Mutating a minibinder against a LytTR family regulator from Emticicia

An aspartate sat on an exposed strand of the target, a LytTR family transcriptional regulator from Emticicia, placing a negative charge beside a largely hydrophobic surface. A 63-residue minibinder covered both. All structures and binding effects described here were predicted by computation, and none was measured in a laboratory.

Target sequence: MNTAKPILPNEIVYLEADQNYSILHLKNGHKSLSAFTLKHYHNKLGINHFLRIHRSFLLNPEYISDIYKAGGIFFIKMSNGKHIQVSRRKKLLVKNL

Starting binder: QKYRLKKIIPMSYESFIEFIKELGKIKKVKKIEENDNFIIYEVEGLLLLYLKIFEKLFIFIEQ

Backbone model:
């Protein structure tokens, strides 16, 4: 694969798995498609640069802006406007710690 | 209900656990979620997100 220019970790807001592709959502608003897995990118870009919040999402924590609760579910809002679900209903069994 | 990121504090896991323990003595602390990557606690008016690998505490303030 020819590379025009490298994509630096700080240019990526988040990555998502979509069927057969990983989609890199860049801070400039563009998307980059890749046949490599999220696991590949997590290893290649460094596990200490991205948070695996979900099996389908890798987040750059530098771009987290808000967390909000809707219907008992927590979502992380990224600076580019993306909302990603975090909490699961079954995790509510641990309430008093 | 919305929480805005206010502060990011570098903090070891041990220090975070001690912080939560001490906070729990004076406020109601509720663990929302924990896995290998992060821990979320809800405290009155605050939401705390601890990123284990990054060793950072993100503090969000209720809007």
């Amino acid at each position: 694969m020819n590379t025009a220019k490298p994509i630096l970790p700080n240019e990526i807001v988040y990555l998502e798995a979509d069927q057969n592709y990983s989609i890199l959502h860049l801070k400039n608003g563009h998307k980059s498609l890749s046949a490599f897995t999220l696991k590949h990118y997590h290893n290649k870009l460094g596990i200490n640069h991205f948070l695996r919040i979900h099996r389908s999402f890798l987040l750059n924590p530098e771009y987290i802006s808000d967390i909000y609760k809707a219907g008992g579910i927590f979502f992380i809002k990224m600076s580019n406007g993306k909302h990603i679900q975090v909490s699961r209903r079954k995790k509510l069994l641990v309430k008093n710690l | 209900q919305k929480y805005r990121l206010k502060k990011i504090i570098p903090m070891s896991y041990e220090s975070f656990i001690e912080f939560i323990k001490e906070l729990g003595k004076i406020k109601k602390v509720k663990k929302i979620e924990e896995n290998d990557n992060f821990i979320i606690y809800e405290v009155e008016g605050l939401l705390l997100l601890y990123l284990k690998i990054f060793e950072k505490l993100f503090i969000f303030i209720e809007q």

The binder's first strand paired with that target strand, with Gln1, Tyr3 and Leu5 making backbone hydrogen bonds to target Lys69, Ile67 and Ser65. Binder Arg4 formed a salt bridge with the aspartate, Asp66. Nonpolar side chains on the binder's other strands met target Pro61, Ile67, Phe74 and Val86, and its loops reached the target loop around His49. Each variant was built from, and compared with, the best design so far, called the working design.

1. Glu33→Ser with Leu47→Gln ranked far worse than the start. Binder Leu47, on the fourth strand, had rested against target Ile67 and Phe74, while binder Glu33 only grazed target Val86 to Arg88. A polar amide probably suited that greasy patch poorly, but the variant could not be placed reliably, and neither mutation was tested alone.

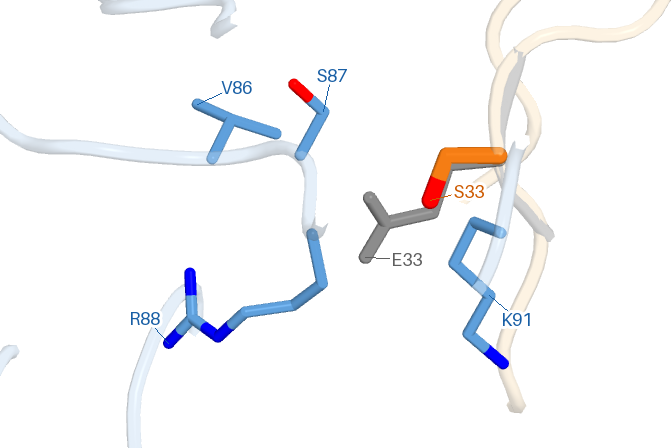
Glu33→Ser overlaid on the earlier pose, with the old side chain gray, the new one orange, and target Val86, Ser87, Arg88 and Lys91 blue. Dashes in these pictures mark polar contacts in a single prediction; the discussion ignores those that don't recur across predictions.

2. With Ile40→Phe and Phe58→Ile, computed binding went down. On the binder's third strand Ile40 had brushed target Val86, and on its fifth Phe58 had covered target Pro61. No dependable binding mode emerged, so crowding at one site and lost ring packing at the other remained guesses.

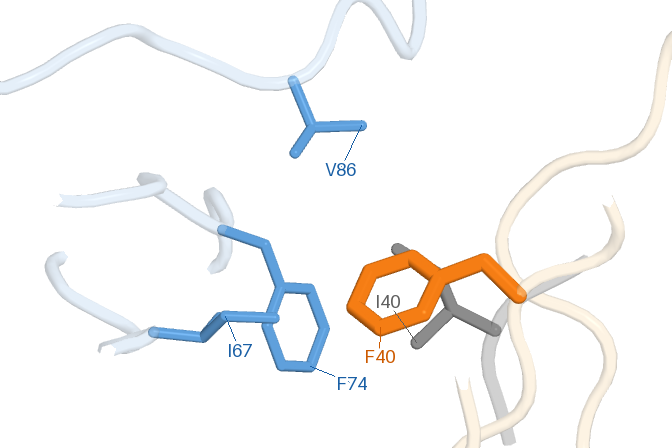
Ile40→Phe with target Ile67, Phe74 and Val86.

3. Asn37→Gln and Phe54→Met, both in binder loops, ranked better and gave the new working design. Gln37 lost the asparagine's hydrogen bond to the backbone of target Arg52. Met54 kept only target His49 and Pro61 from the phenylalanine's broader patch, although binder Ile53 now reached that histidine too. These changes, mostly losses, did not explain the gain.

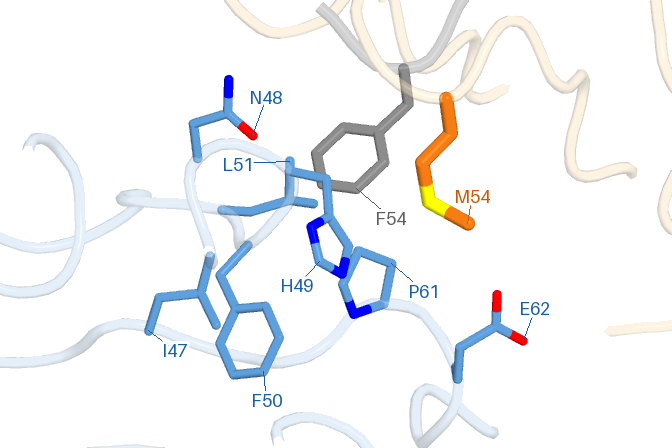
Phe54→Met with target Ile47 through Leu51, Pro61 and Glu62.

4. Arg4→Lys plus Ile53→Gly was expected to be a weaker binder. Lysine kept the charge but not the salt bridge to target Asp66, and glycine left the binder loop without a side chain to lay against target Asn48 and His49. Either loss could have contributed.

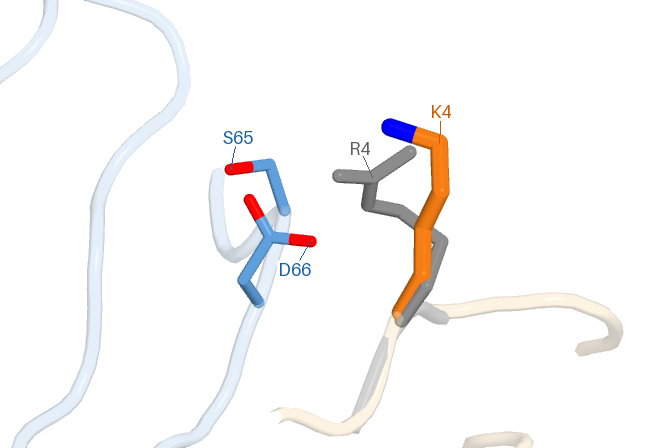
Arg4→Lys with target Ser65 and Asp66.

5. Lys2→Arg and Ile8→His, both on the first strand, ranked worse. Arg2 gained a salt bridge to target Asp66 but, like the lysine, lay near the positive charge of target Lys77. Binder position 8 had no lasting target contact before or after, leaving the decline unexplained.

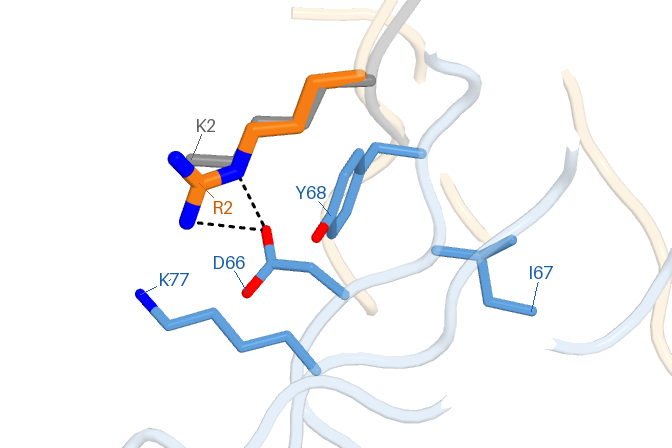
Lys2→Arg with target Asp66, Ile67, Tyr68 and Lys77.

6. Leu5→Gly with Ile53→Gly sent computed binding sharply down. The backbone hydrogen bond to target Ser65 disappeared, as did the isoleucine's packing against target Asn48 and His49, and new polar contacts from binder Lys6 and Glu42 did not compensate. Glycine's flexibility may have frayed the paired strand.

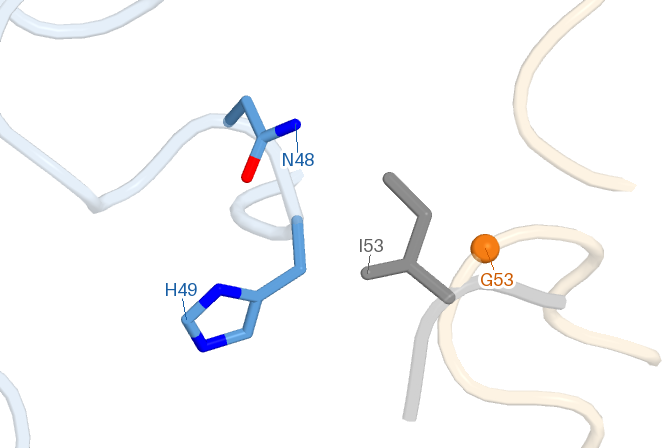
Ile53→Gly with target Asn48 and His49.

7. The variant carrying Arg4→Asn and Glu42→Gln was predicted to bind far more weakly. Its position on the target was uncertain. Binder Glu42 had made no stable contact in the working design, so suspicion fell on the short, neutral Asn4, which could not form a salt bridge with target Asp66.

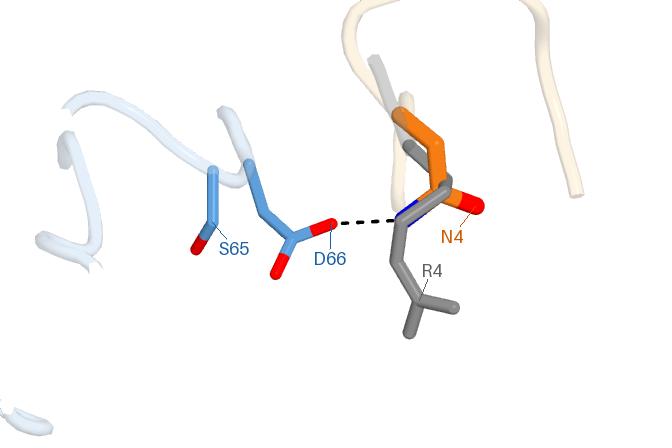
Arg4→Asn with target Ser65 and Asp66.

8. Glu33→Asp and Ile53→Glu ranked worse. Binder position 33 stayed at the fringe of the interface, while Glu53 still lay against target Asn48 and His49 and added a hydrogen bond to the former. Partly shielding a carboxylate from water may have cost more than that bond returned.

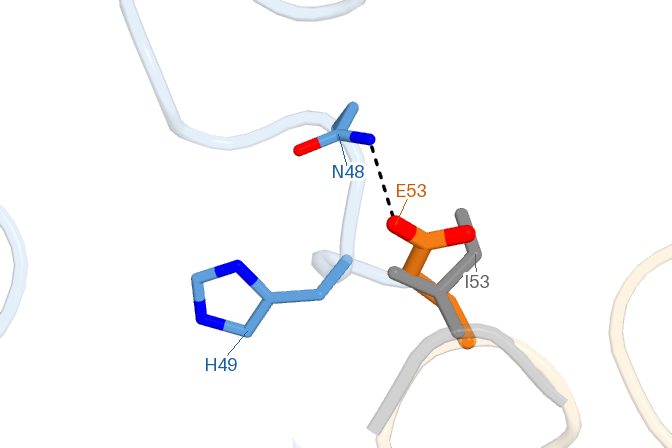
Ile53→Glu with target Asn48 and His49.

9. After Leu5→Ile and Phe58→Leu, computed binding went down. Ile5 kept the backbone bond to target Ser65 and added packing there, but Leu58 no longer covered target Pro61. Binder Ile53 also shifted from target Asn48 and His49 to target Ile47. Aromatic rings stack well on proline, so losing one was a plausible cause.

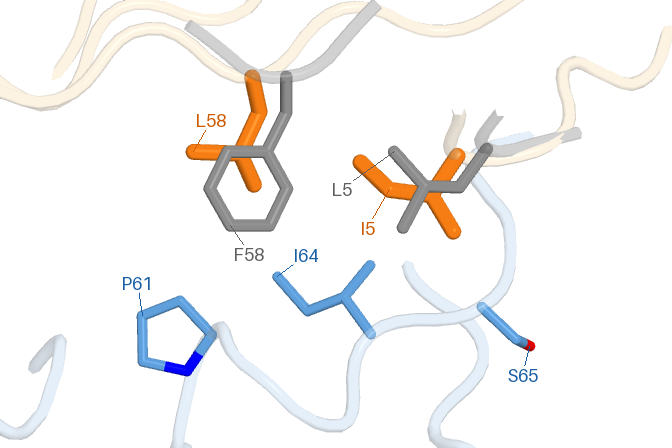
Leu5→Ile and Phe58→Leu with target Pro61, Ile64 and Ser65.

10. Arg4→Lys with Ile32→Val ranked about the same and was not kept. Val32, on the second strand, still met target Phe74. The salt bridge to target Asp66 was lost again, perhaps offset by a new one between binder Glu42 and target Lys69. Lysine's being tolerated here suggested that the glycine had been the larger problem in variant 4.

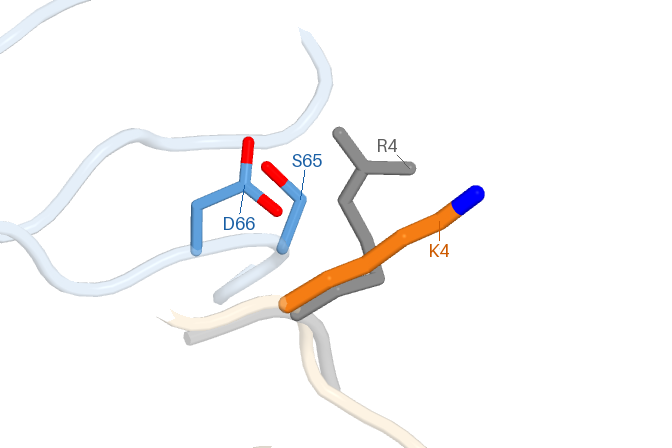
Arg4→Lys beside target Ser65 and Asp66.

11. Arg4→Lys paired with Leu5→Met was predicted to bind more weakly. Met5 preserved the backbone bond to target Ser65, while Lys4 only skimmed target Asp66. This time no replacement salt bridge appeared, which may have mattered, though the methionine could have carried its own cost.

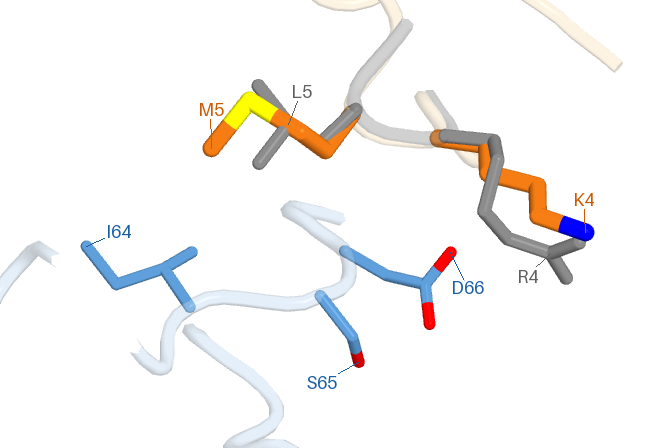
Leu5→Met and Arg4→Lys with target Ile64, Ser65 and Asp66.

12. Tyr3→Lys and Arg4→Gln ranked far worse. Both sat in the middle of the paired strand, where Tyr3 had bonded to the backbone of target Ile67 and Arg4 had bridged to target Asp66. Removing a good strand former and that charge pair together may have undone the pairing, but no trustworthy pose was available to confirm it.

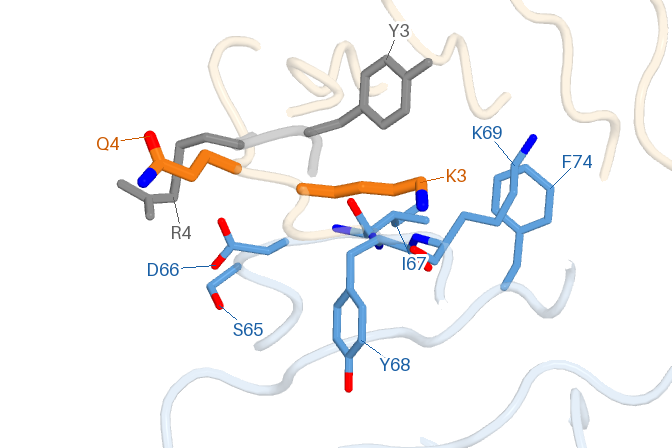
Tyr3→Lys and Arg4→Gln overlaid on the earlier pose, with target Ser65 through Lys69 and Phe74.

13. Leu49→Tyr with Ile53→His was expected to be a much weaker binder. Leu49, on the fourth strand, had lightly touched target Ile64, and Ile53 had leaned on target Asn48 and His49. Bulkier, more polar rings may have fitted badly, although the variant gave no settled complex to inspect.

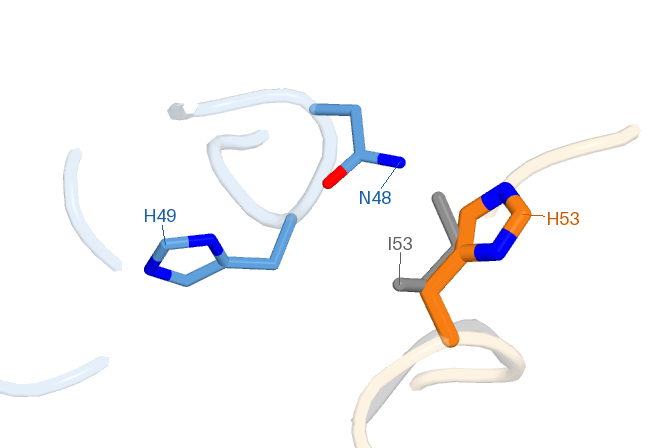
Ile53→His overlaid on the earlier pose, with target Asn48 and His49.

14. Lys2→Asn and Glu33→Asp left computed binding essentially unchanged, and neither was carried forward. Asn2 hydrogen bonded to target Asp66, stayed against target Tyr68 and removed the positive charge near target Lys77. Binder Asp33 remained peripheral. The tidier electrostatics brought no net benefit in this pair.

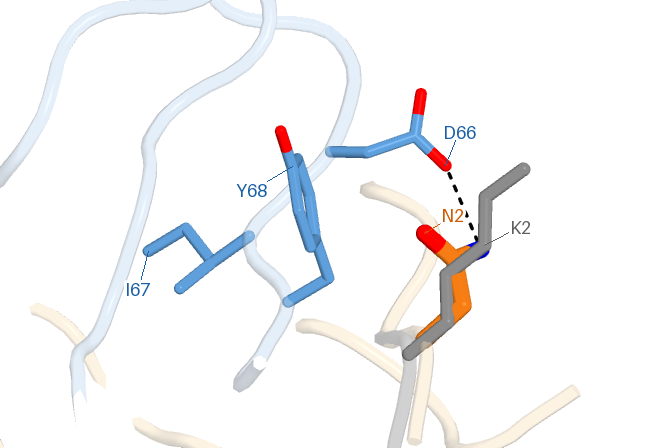
Lys2→Asn with target Asp66, Ile67 and Tyr68.

15. Lys2→Arg with Leu47→Ile was predicted to bind more tightly and became the working design. Arg2 bridged to target Asp66, now without the closeness to target Lys77 seen in variant 5. Binder position 47 stayed hydrophobic and moved its packing from target Ile67 to Phe74, and binder Glu42 gained a salt bridge to target Lys69. The credit could not be divided between the mutations.

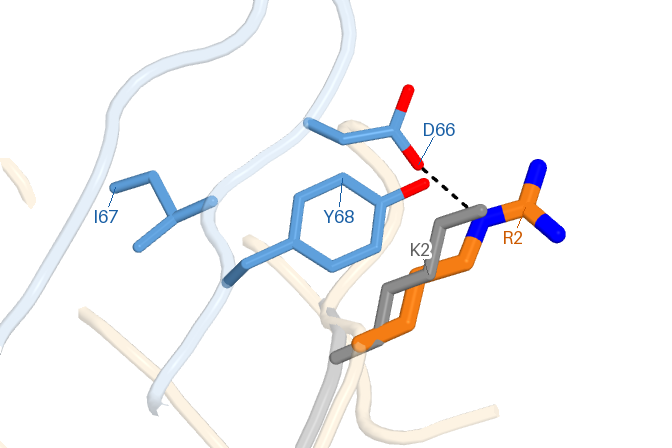
Lys2→Arg with target Asp66, Ile67 and Tyr68.

16. With Leu5→Met and Ile8→His, computed binding went down steeply. Met5 held the backbone bond to target Ser65, and His8 just reached target Glu62. Binder Arg2 was again near target Lys77, and binder Glu42 lost its packing against target Lys69. Such modest shifts hardly accounted for so large a fall.

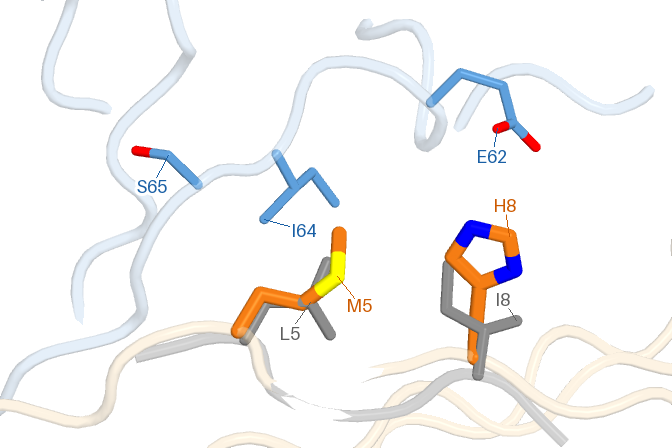
Leu5→Met and Ile8→His with target Glu62, Ile64 and Ser65.

17. Gln37→Asp and Ile40→Leu ranked better, and both entered the working design. Where the glutamine had made only glancing contacts, Asp37 hydrogen bonded to target His42 and the backbone of target Arg52, and nestled against target Leu51. Leu40 met target Val86 as the isoleucine had, so the short hydrogen bond acceptor seemed the likelier contributor.

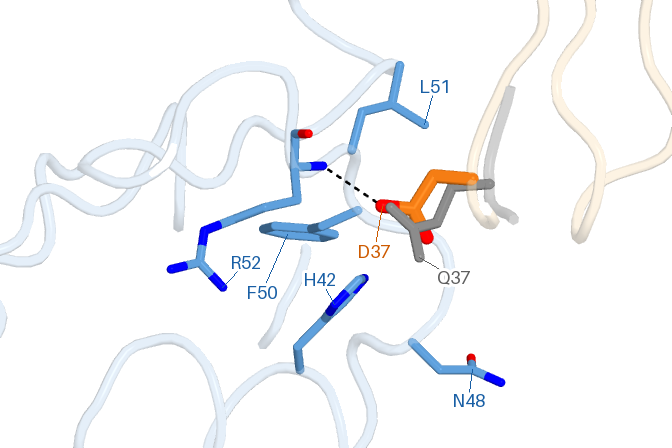
Gln37→Asp with target His42, Asn48, Phe50, Leu51 and Arg52.

18. Val29→Ala plus Ile53→Gly was expected to be a weaker binder. Binder loop position 29 made no steady target contact in either form. Glycine again gave up target Asn48 and His49, and binder Asp37 also lost its hold on target His42 and Leu51, hinting that the disturbance spread between loops.

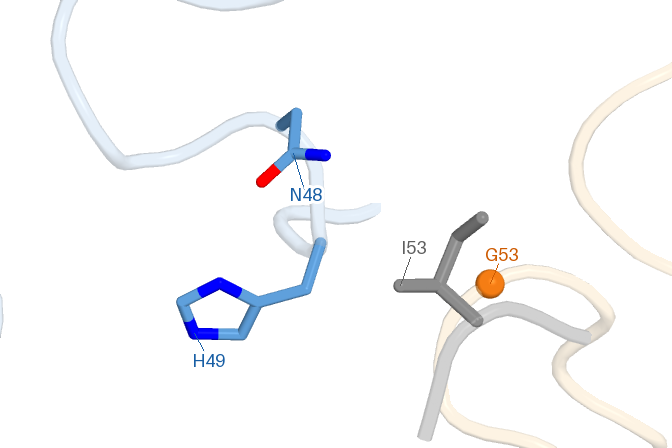
Ile53→Gly beside target Asn48 and His49.

19. Arg2→Lys and Asp37→Gln, which restored earlier residues, ranked worse. Lys2 kept target Tyr68 but lacked the salt bridge to target Asp66, and Gln37 touched target His42 without the aspartate's hydrogen bonds. This supported the value of those polar contacts without separating them.

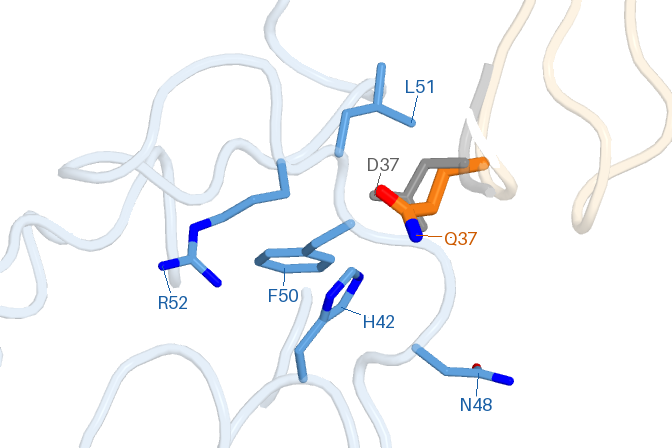
Asp37→Gln with target His42, Asn48, Phe50, Leu51 and Arg52.

The best design was variant 17, which ranked far better than the start and had a confidently predicted interface. Its net mutations were Lys2→Arg, Asn37→Asp, Ile40→Leu, Leu47→Ile and Phe54→Met.

Final binder: QRYRLKKIIPMSYESFIEFIKELGKIKKVKKIEENDDFILYEVEGLILLYLKIMEKLFIFIEQ

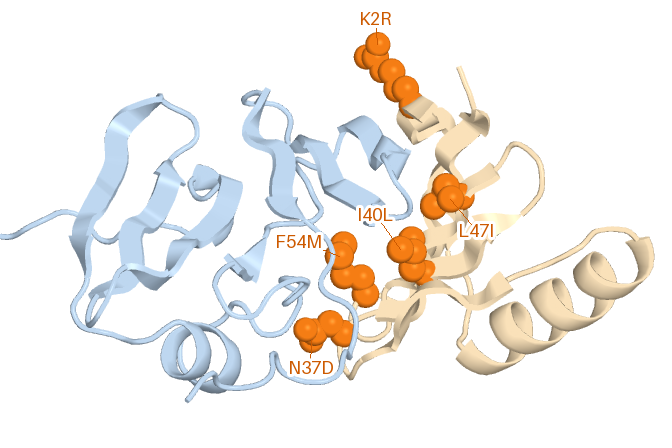
The final complex, with the target pale blue, the binder pale orange and the side chains that differ from the start as orange spheres.

The predictions favored a binder strand paired with target Ser65 to Lys69 and supported by complementary charges: arginines at binder positions 2 and 4 for target Asp66, and Glu42 for target Lys69. Beside that strand they favored a nonpolar face, with binder Ile32 and Ile47 on target Phe74, Leu40 on target Val86, Phe58 on target Pro61, and Phe60 on target Ile64 and Ile67. In the binder's loops, the preferred combination was a short acceptor, Asp37, for target His42 and the Arg52 backbone, plus hydrophobic Ile53 and Met54 against target His49.

The predictions disfavored variants with glycine or a polar residue at binder position 53, a neutral amide at 4 or 47, histidine at 8, or a replacement for Leu5 or Phe58. Because mutations always came in pairs, each of these preferences was an inference from combined effects.